The starting design was a 118-residue nanobody set against a largely helical carrier domain-containing protein from Bacillus. All structures and outcomes here are computed predictions, untested by experiment, and both chains are numbered sequentially as shown.

Target: MSTLKTVKENLIQSVIASVLAVISEKGLKPVEELKIDGSPVEYAGDVGMFISALIELHDIFELNFEIDLNEVGTKFLTIESLVEYFMIRIVDEKI

Starting nanobody: QVQLVESGGGLVQPGGSLRLSCVASGFNILFTDMNWFRQAPGKEREFVAGVGAVIDSTYYADSVKGRFTVSRDDAKNTVYLQMNSLKPEDTGVYYCKRESKRPERNLWGQGTQVTVSS

Co-folded model of the target and the binder:
């Protein structure tokens, strides 16, 4: 019997909700206007606001910030890719 | 704002049960470790039980194993401590704590009194 615990069913939905909420706040756009295939940098308004969102999201998920700031504008082309990044980090760090 | 509020404490006879609640506001408990501590008069706060982020690993002080159960309800953003077979030595103020690797993010509730007495 493994001592590992099962990942909660709502984990991805909670990560999606957090990502959308923070991007919405930085870009001053309603969450309802953010699309999964849309650009998080554009939704945040600019690269600087997007970096601020990334920092806040790392705090929310209790992760160390390890993203190369020189790659930020090209690393996350969609909200989906941003969610996938955090899902991988959370699973790697907390399971 | 960001806070933890404990409830459910009270006076109970030895052998009795209580269920404590810790409601979190301003953050999502799914991503953080949540712990219960207690403080008896004249003593320092001591760890009682905790539940880990994401996968709900549970941990207990030796003195409460088998009697206390910690759990979380993510939908209500609430942590519970079910206390059974209570003893006078369980008397104290029970605190809920958000545990973070970054000390400035640690957060304590105000506490709820548990008194186990005849």

CDR1 lay across the helices, with L30 on target L11, T32 on target E62, and F31 against target S14, V15, I60, F61 and I90. In CDR2, V54 and I55 covered target K94 and I95, while D56 and framework D74 paired with target K8. CDR3 met the target's acidic D59 and E62 through S100, R102 and R105. Each variant was compared with its parent, the best design up to that point.

## Variant 1: position 32

In the modelled complex, T32->M bound more favorably than the start and became the parent. Methionine packed on target E62 as threonine had, its longer chain perhaps suiting the glutamate's aliphatic stem. The backbone of binder K101 gained a hydrogen bond to E62, while F31 lost touch with target I90.

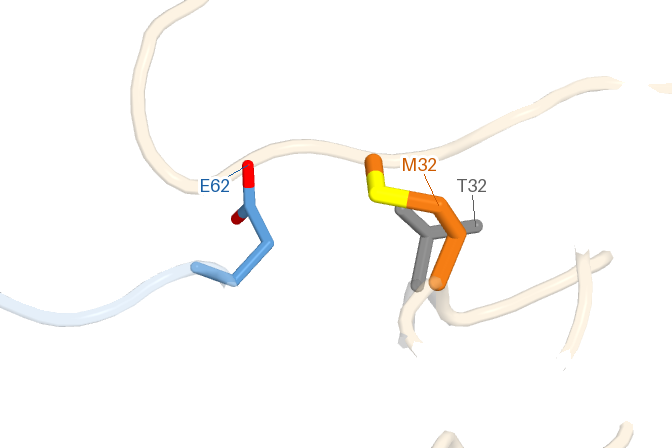
T32->M beside target E62, with the old side chain gray, the new one orange and target residues blue. Throughout, dashed lines are the polar contacts of just the one model drawn; the text goes by what most predictions agree on, which may be fewer bonds.

## Variant 2: position 31

For predicted binding, F31->H was severely detrimental. Phenylalanine had covered target S14, V15, I60 and F61, and with histidine no reliable pose emerged. In this parent, a smaller, polar ring apparently could not replace that mostly hydrophobic packing.

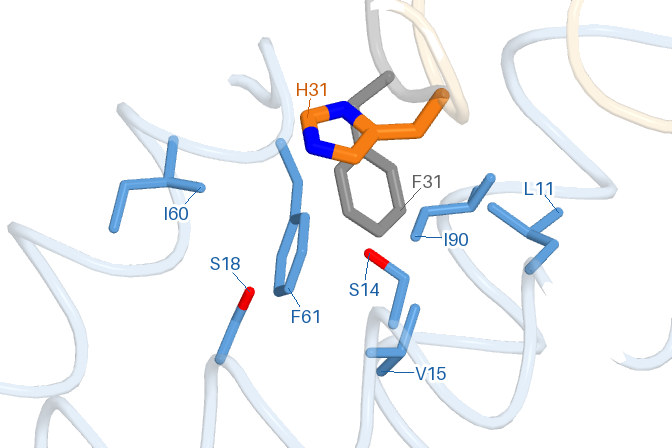
F31->H among target S14, V15, I60 and F61.

## Variant 3: position 57

The expected effect of S57->D on affinity was beneficial, and it was kept. Serine in this CDR2 position had only grazed target T3 and K5, and aspartate made no lasting contact. Long-range attraction to the lysine is conceivable, but the contacts did not explain the gain.

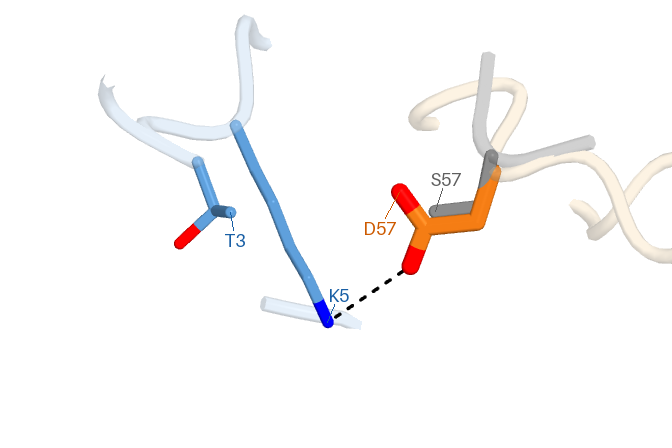
S57->D near target T3 and K5.

## Variant 4: CDR1 and CDR2

N28->P/F31->H/V54->E sharply weakened predicted affinity, leaving the binder's placement uncertain. In the parent, N28 had brushed target S14, F31 had sat on the hydrophobic patch, and V54 had leaned on target K94. F31->H had been damaging alone, so it may have been enough here.

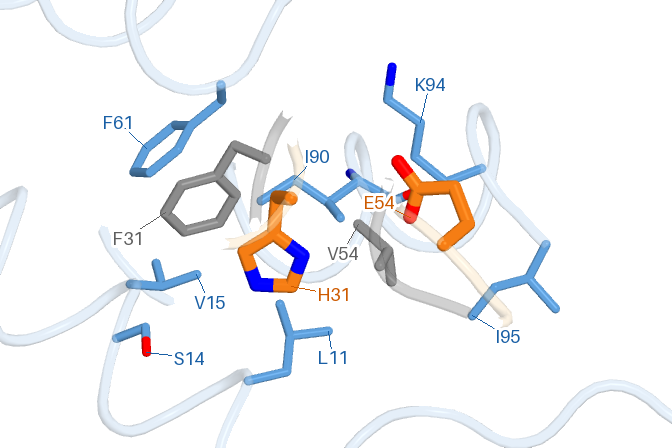
F31->H and V54->E laid onto the parent's pose, near target L11, F61 and K94.

## Variant 5: positions 32, 54 and 57

With M32->G/V54->E/D57->E, the binder was predicted to bind far worse and found no dependable pose. Glycine removed the side chain lying on target E62, and glutamate put a charge where valine had met target K94. Position 57 had no stable contact to lose, but the individual effects could not be separated.

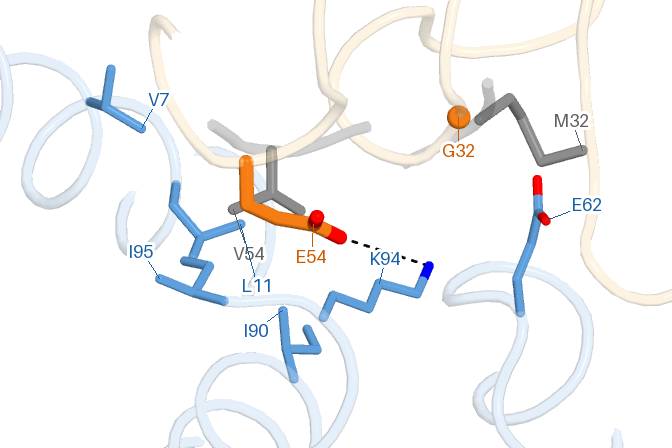
M32->G and V54->E with target E62, K94 and I95.

## Variant 6: position 31

Modelled on the parent carrying D57, F31->H bound far less favorably. The phenyl ring's packing on target L11, S14, V15, I60 and F61 again gave way to an unresolved pose, so the aspartate had not made histidine tolerable.

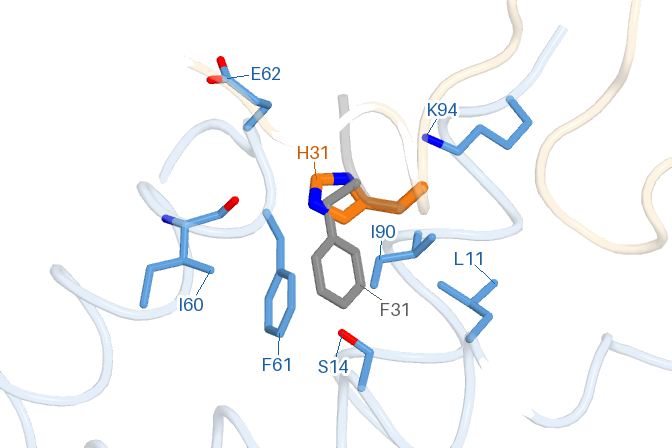
F31->H near target L11, S14, I60 and F61.

## Variant 7: position 54

V54->E alone was strongly detrimental to computed binding. Valine had packed on target K94, and although glutamate might be expected to pair with a lysine, no credible pose formed. Opposite charges were evidently not enough in this setting.

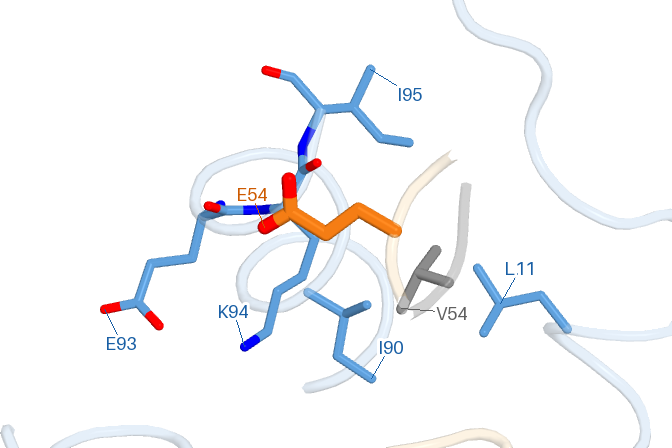
V54->E laid onto the parent's pose, beside target I90, E93, K94 and I95.

## Variant 8: positions 30, 31 and 56

The predicted effect of L30->I/F31->H/D56->G was favorable, and all three were carried forward. Isoleucine kept leucine's contact with target L11 and added N10. Histidine gave up much of phenylalanine's packing but stayed on target F61 and hydrogen-bonded to S14. Binder N28 also bonded to S14, and D74 settled against target N10.

Position 56 held no stable contact in either parent or variant. Since histidine had been so costly before, I30, G56 or both probably helped accommodate it.

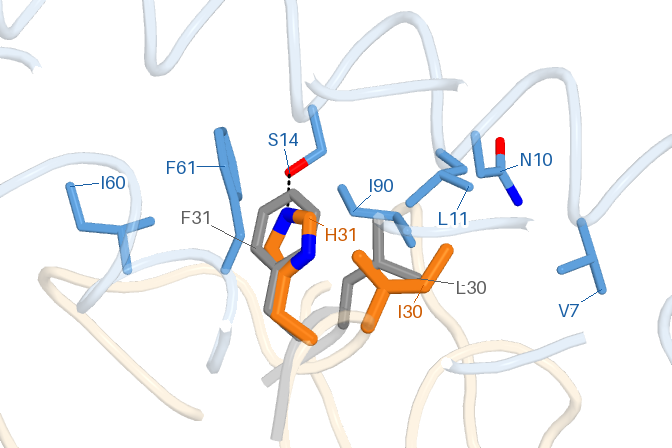
L30->I and F31->H against target N10, L11, S14 and F61.

## Variant 9: position 54

On this new parent, V54->E improved predicted affinity and was retained. Valine had touched target K94 and I95; glutamate kept both, reached L11 and I90, and formed a salt bridge with K94. Hydrogen bonds also appeared from the H31 backbone to K94 and from binder D74 to target N10. The reversal from variant 7 suggests that the surrounding loops now let the carboxylate find its partner.

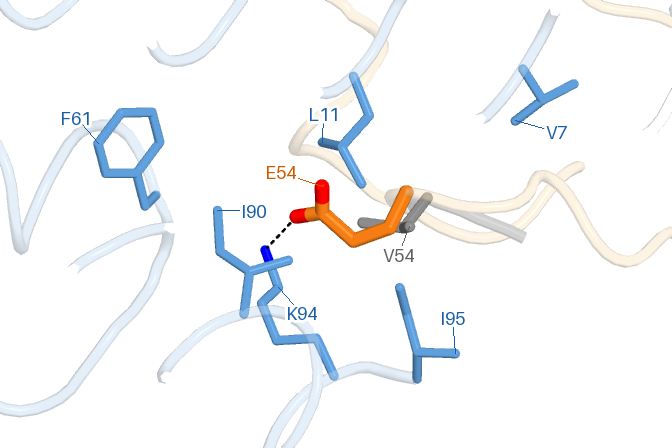
V54->E among target L11, I90, K94 and I95.

## Variant 10: CDR2 and CDR3

With A53->S/I55->P/S100->N, modelled binding ended up much worse, with no trustworthy pose. A53 had only skimmed target K94, but I55 had packed on target I95 and S100 had hydrogen-bonded to target E62. Proline may have distorted CDR2, or asparagine may have fitted poorly; neither was tried alone.

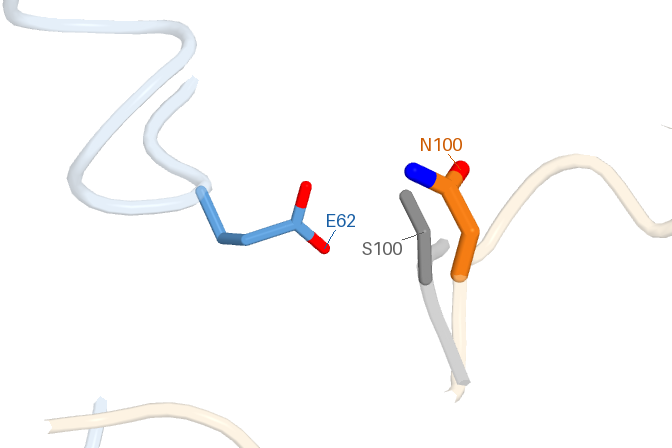
S100->N laid onto the parent's pose, beside target E62.

## Variant 11: position 28

In the model, N28->P bound about as favorably as the parent and was not adopted. Asparagine's hydrogen bond to target S14 was exchanged for proline packing on target I60, which H31 now touched too. The polar loss and nonpolar gain seem to have balanced.

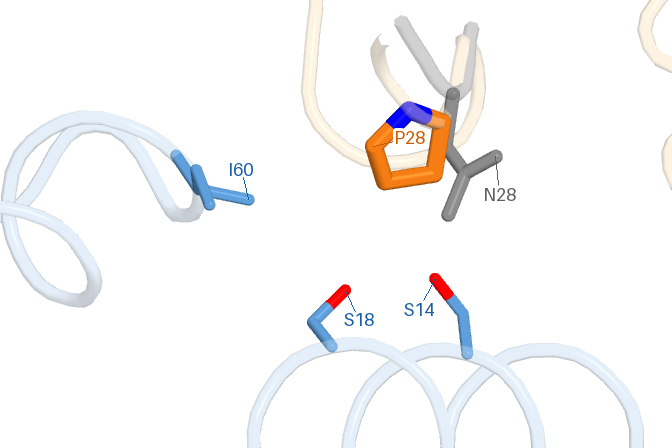
N28->P near target S14, S18 and I60.

## Variant 12: positions 28, 29 and 52

For predicted binding, N28->P/I29->V/G52->K was beneficial, and this became the parent. Proline again traded target S14 for I60, and H31 packed on both, while binder K101 lost part of its contact with target E62. Positions 29 and 52 made no persistent contact before or after. As proline alone had been neutral, V29, K52 or both presumably contributed indirectly, perhaps by shaping the loops.

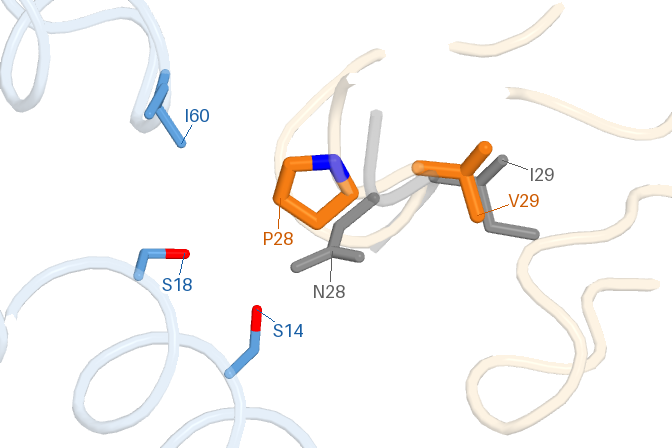
N28->P and I29->V with target S14, S18 and I60.

## Variant 13: CDR3

The expected effect of S100->R/R102->V/R105->K was detrimental. R100 replaced serine's hydrogen bond to target E62 with salt bridges to D59 and E62. However, V102 lost the bridge to D59, and K105 kept only its D59 bridge, dropping arginine's backbone hydrogen bond, packing and link to E62. H31 also lost packing on target S14 and I60. The relocated charge apparently could not make up for these losses.

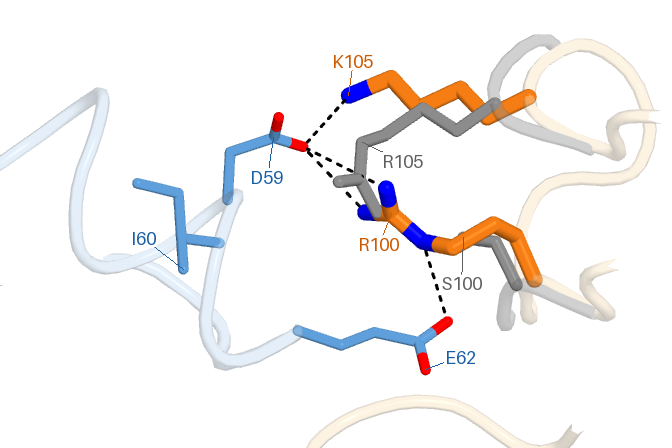
S100->R and R105->K facing target D59, I60 and E62.

## Variant 14: CDR1 and CDR3

P28->R/E99->Y/R105->P greatly weakened predicted affinity. Arginine at 28 left target I60 and only grazed S18, tyrosine lost E99's marginal contact with target E62, and H31 lost packing on target S14 and I60. Proline erased all of R105's interactions with target D59 and E62, plausibly the heaviest cost, though it was not isolated.

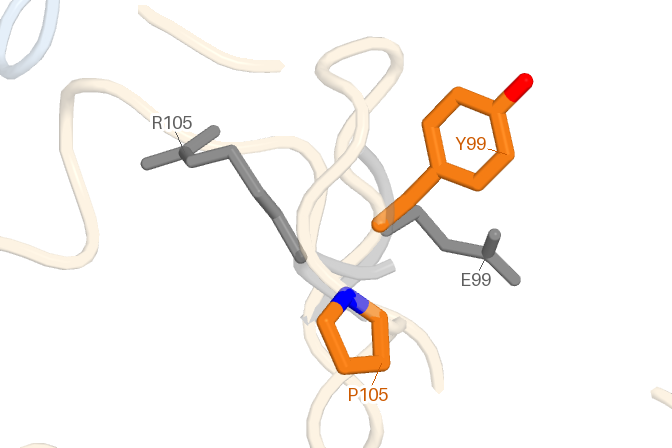
E99->Y and R105->P, with the parent laid onto the new pose and no target residue close enough to draw.

## Variant 15: position 30

As for I30->V, the binder was predicted to bind worse. Isoleucine had packed on target N10 and L11, whereas valine, one carbon shorter, only brushed L11 and S14. The contacts of H31 with target S14, I55 with target L4 and D74 with target N10 were also reduced or lost, suggesting that this side chain helped seat the wider interface.

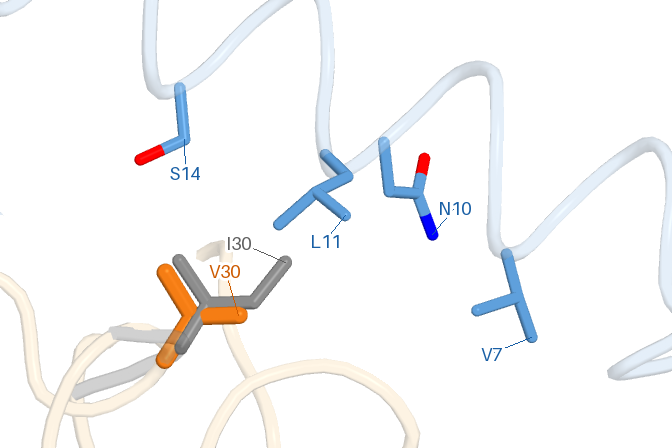
I30->V beside target N10, L11 and S14.

## Variant 16: positions 31, 54 and 105

The modelled H31->F/E54->V/R105->K variant bound less favorably than the parent. Phenylalanine and valine packed broadly, but position 31 lost its hydrogen bonds to target S14 and K94, and position 54 its salt bridge to K94. Binder K101 now lay near that like-charged lysine, and I55 left target L4. K105 preserved the polar links to target D59 and E62, so the cost more likely arose at 31 and 54.

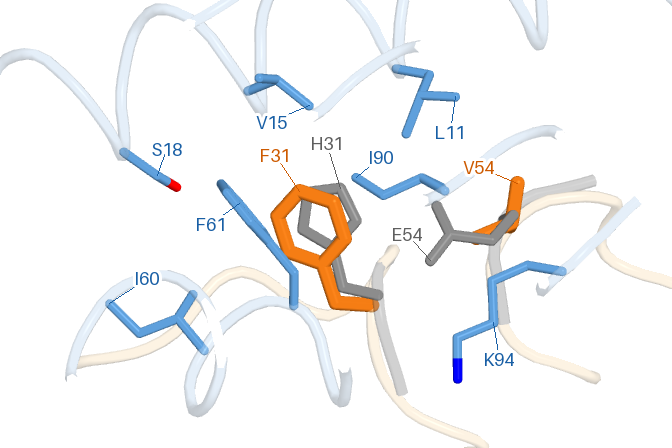
H31->F and E54->V among target L11, F61, I90 and K94.

## Variant 17: position 31

H31->F alone was detrimental to computed binding. Phenylalanine added packing on target L11, V15 and I90 and kept the backbone bond to K94, but could not hydrogen-bond to S14. Binder I55 also lost target L4, and D74 lost target N10. With these neighbors, histidine's polar contact and smaller ring appeared to be worth more than extra hydrophobic surface.

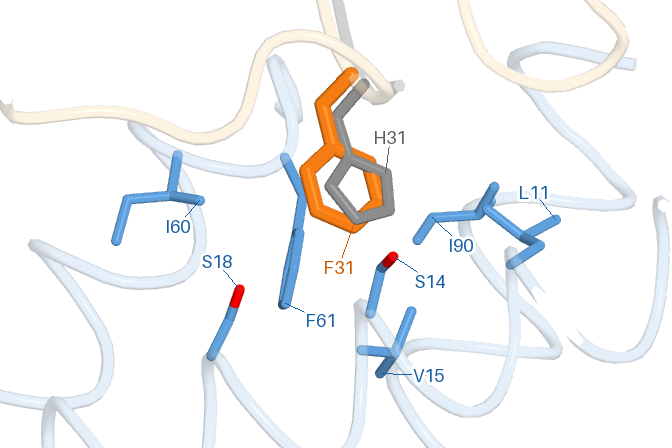
H31->F among target L11, S14, V15 and I90.

## Variant 18: position 54

The predicted effect of E54->N was unfavorable. The shorter, neutral asparagine packed on target L11 and K94 but lost I90, I95 and the salt bridge, and the H31 backbone released K94. Both glutamate's reach and its charge probably mattered in this parent.

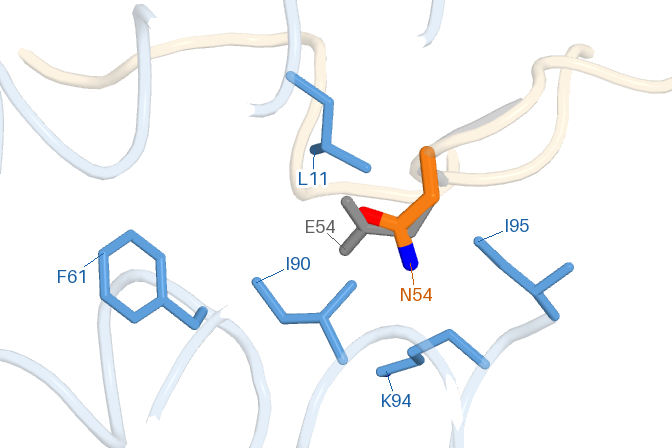
E54->N with target L11, I90, K94 and I95.

## The resulting design

The best design was variant 12, predicted to bind far better than the start and with a confidently modelled interface. It carried N28->P/I29->V/L30->I/F31->H/T32->M/G52->K/V54->E/D56->G/S57->D.

Final nanobody: QVQLVESGGGLVQPGGSLRLSCVASGFPVIHMDMNWFRQAPGKEREFVAGVKAEIGDTYYADSVKGRFTVSRDDAKNTVYLQMNSLKPEDTGVYYCKRESKRPERNLWGQGTQVTVSS

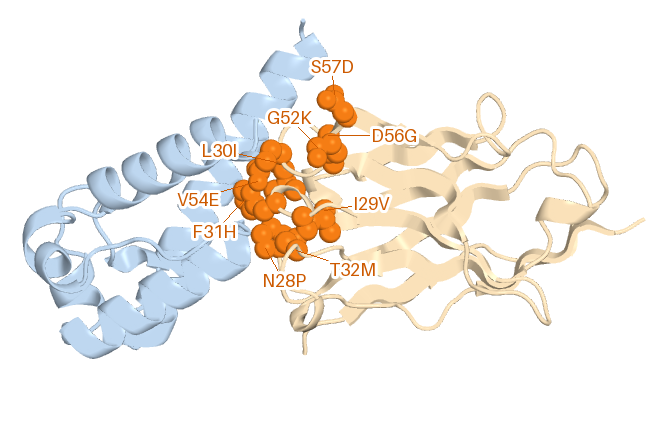
The final complex, with the target pale blue, the binder pale orange and side chains that differ from the start as orange spheres.

The predictions favored a binder with nonpolar packing supported by well-placed polar groups. In CDR1, that meant isoleucine at 30 on target N10 and L11, histidine at 31 bonding to target S14 while resting on I60 and F61, and methionine at 32 along target E62. In CDR2, it meant glutamate at 54 for target K94 and a hydrophobic I55 against target L4 and I95, with framework D74 holding target N10. The target's acidic D59 and E62 were best served by S100, R102 and R105 in CDR3.

The models argued against shortening position 30, removing the charge at 54 once it was paired, and the combinations that stripped CDR3's arginines or put proline at 55 or 105. Above all, they favored H31 and E54 only once I30 and G56 were present, so neither should be transplanted without its surroundings.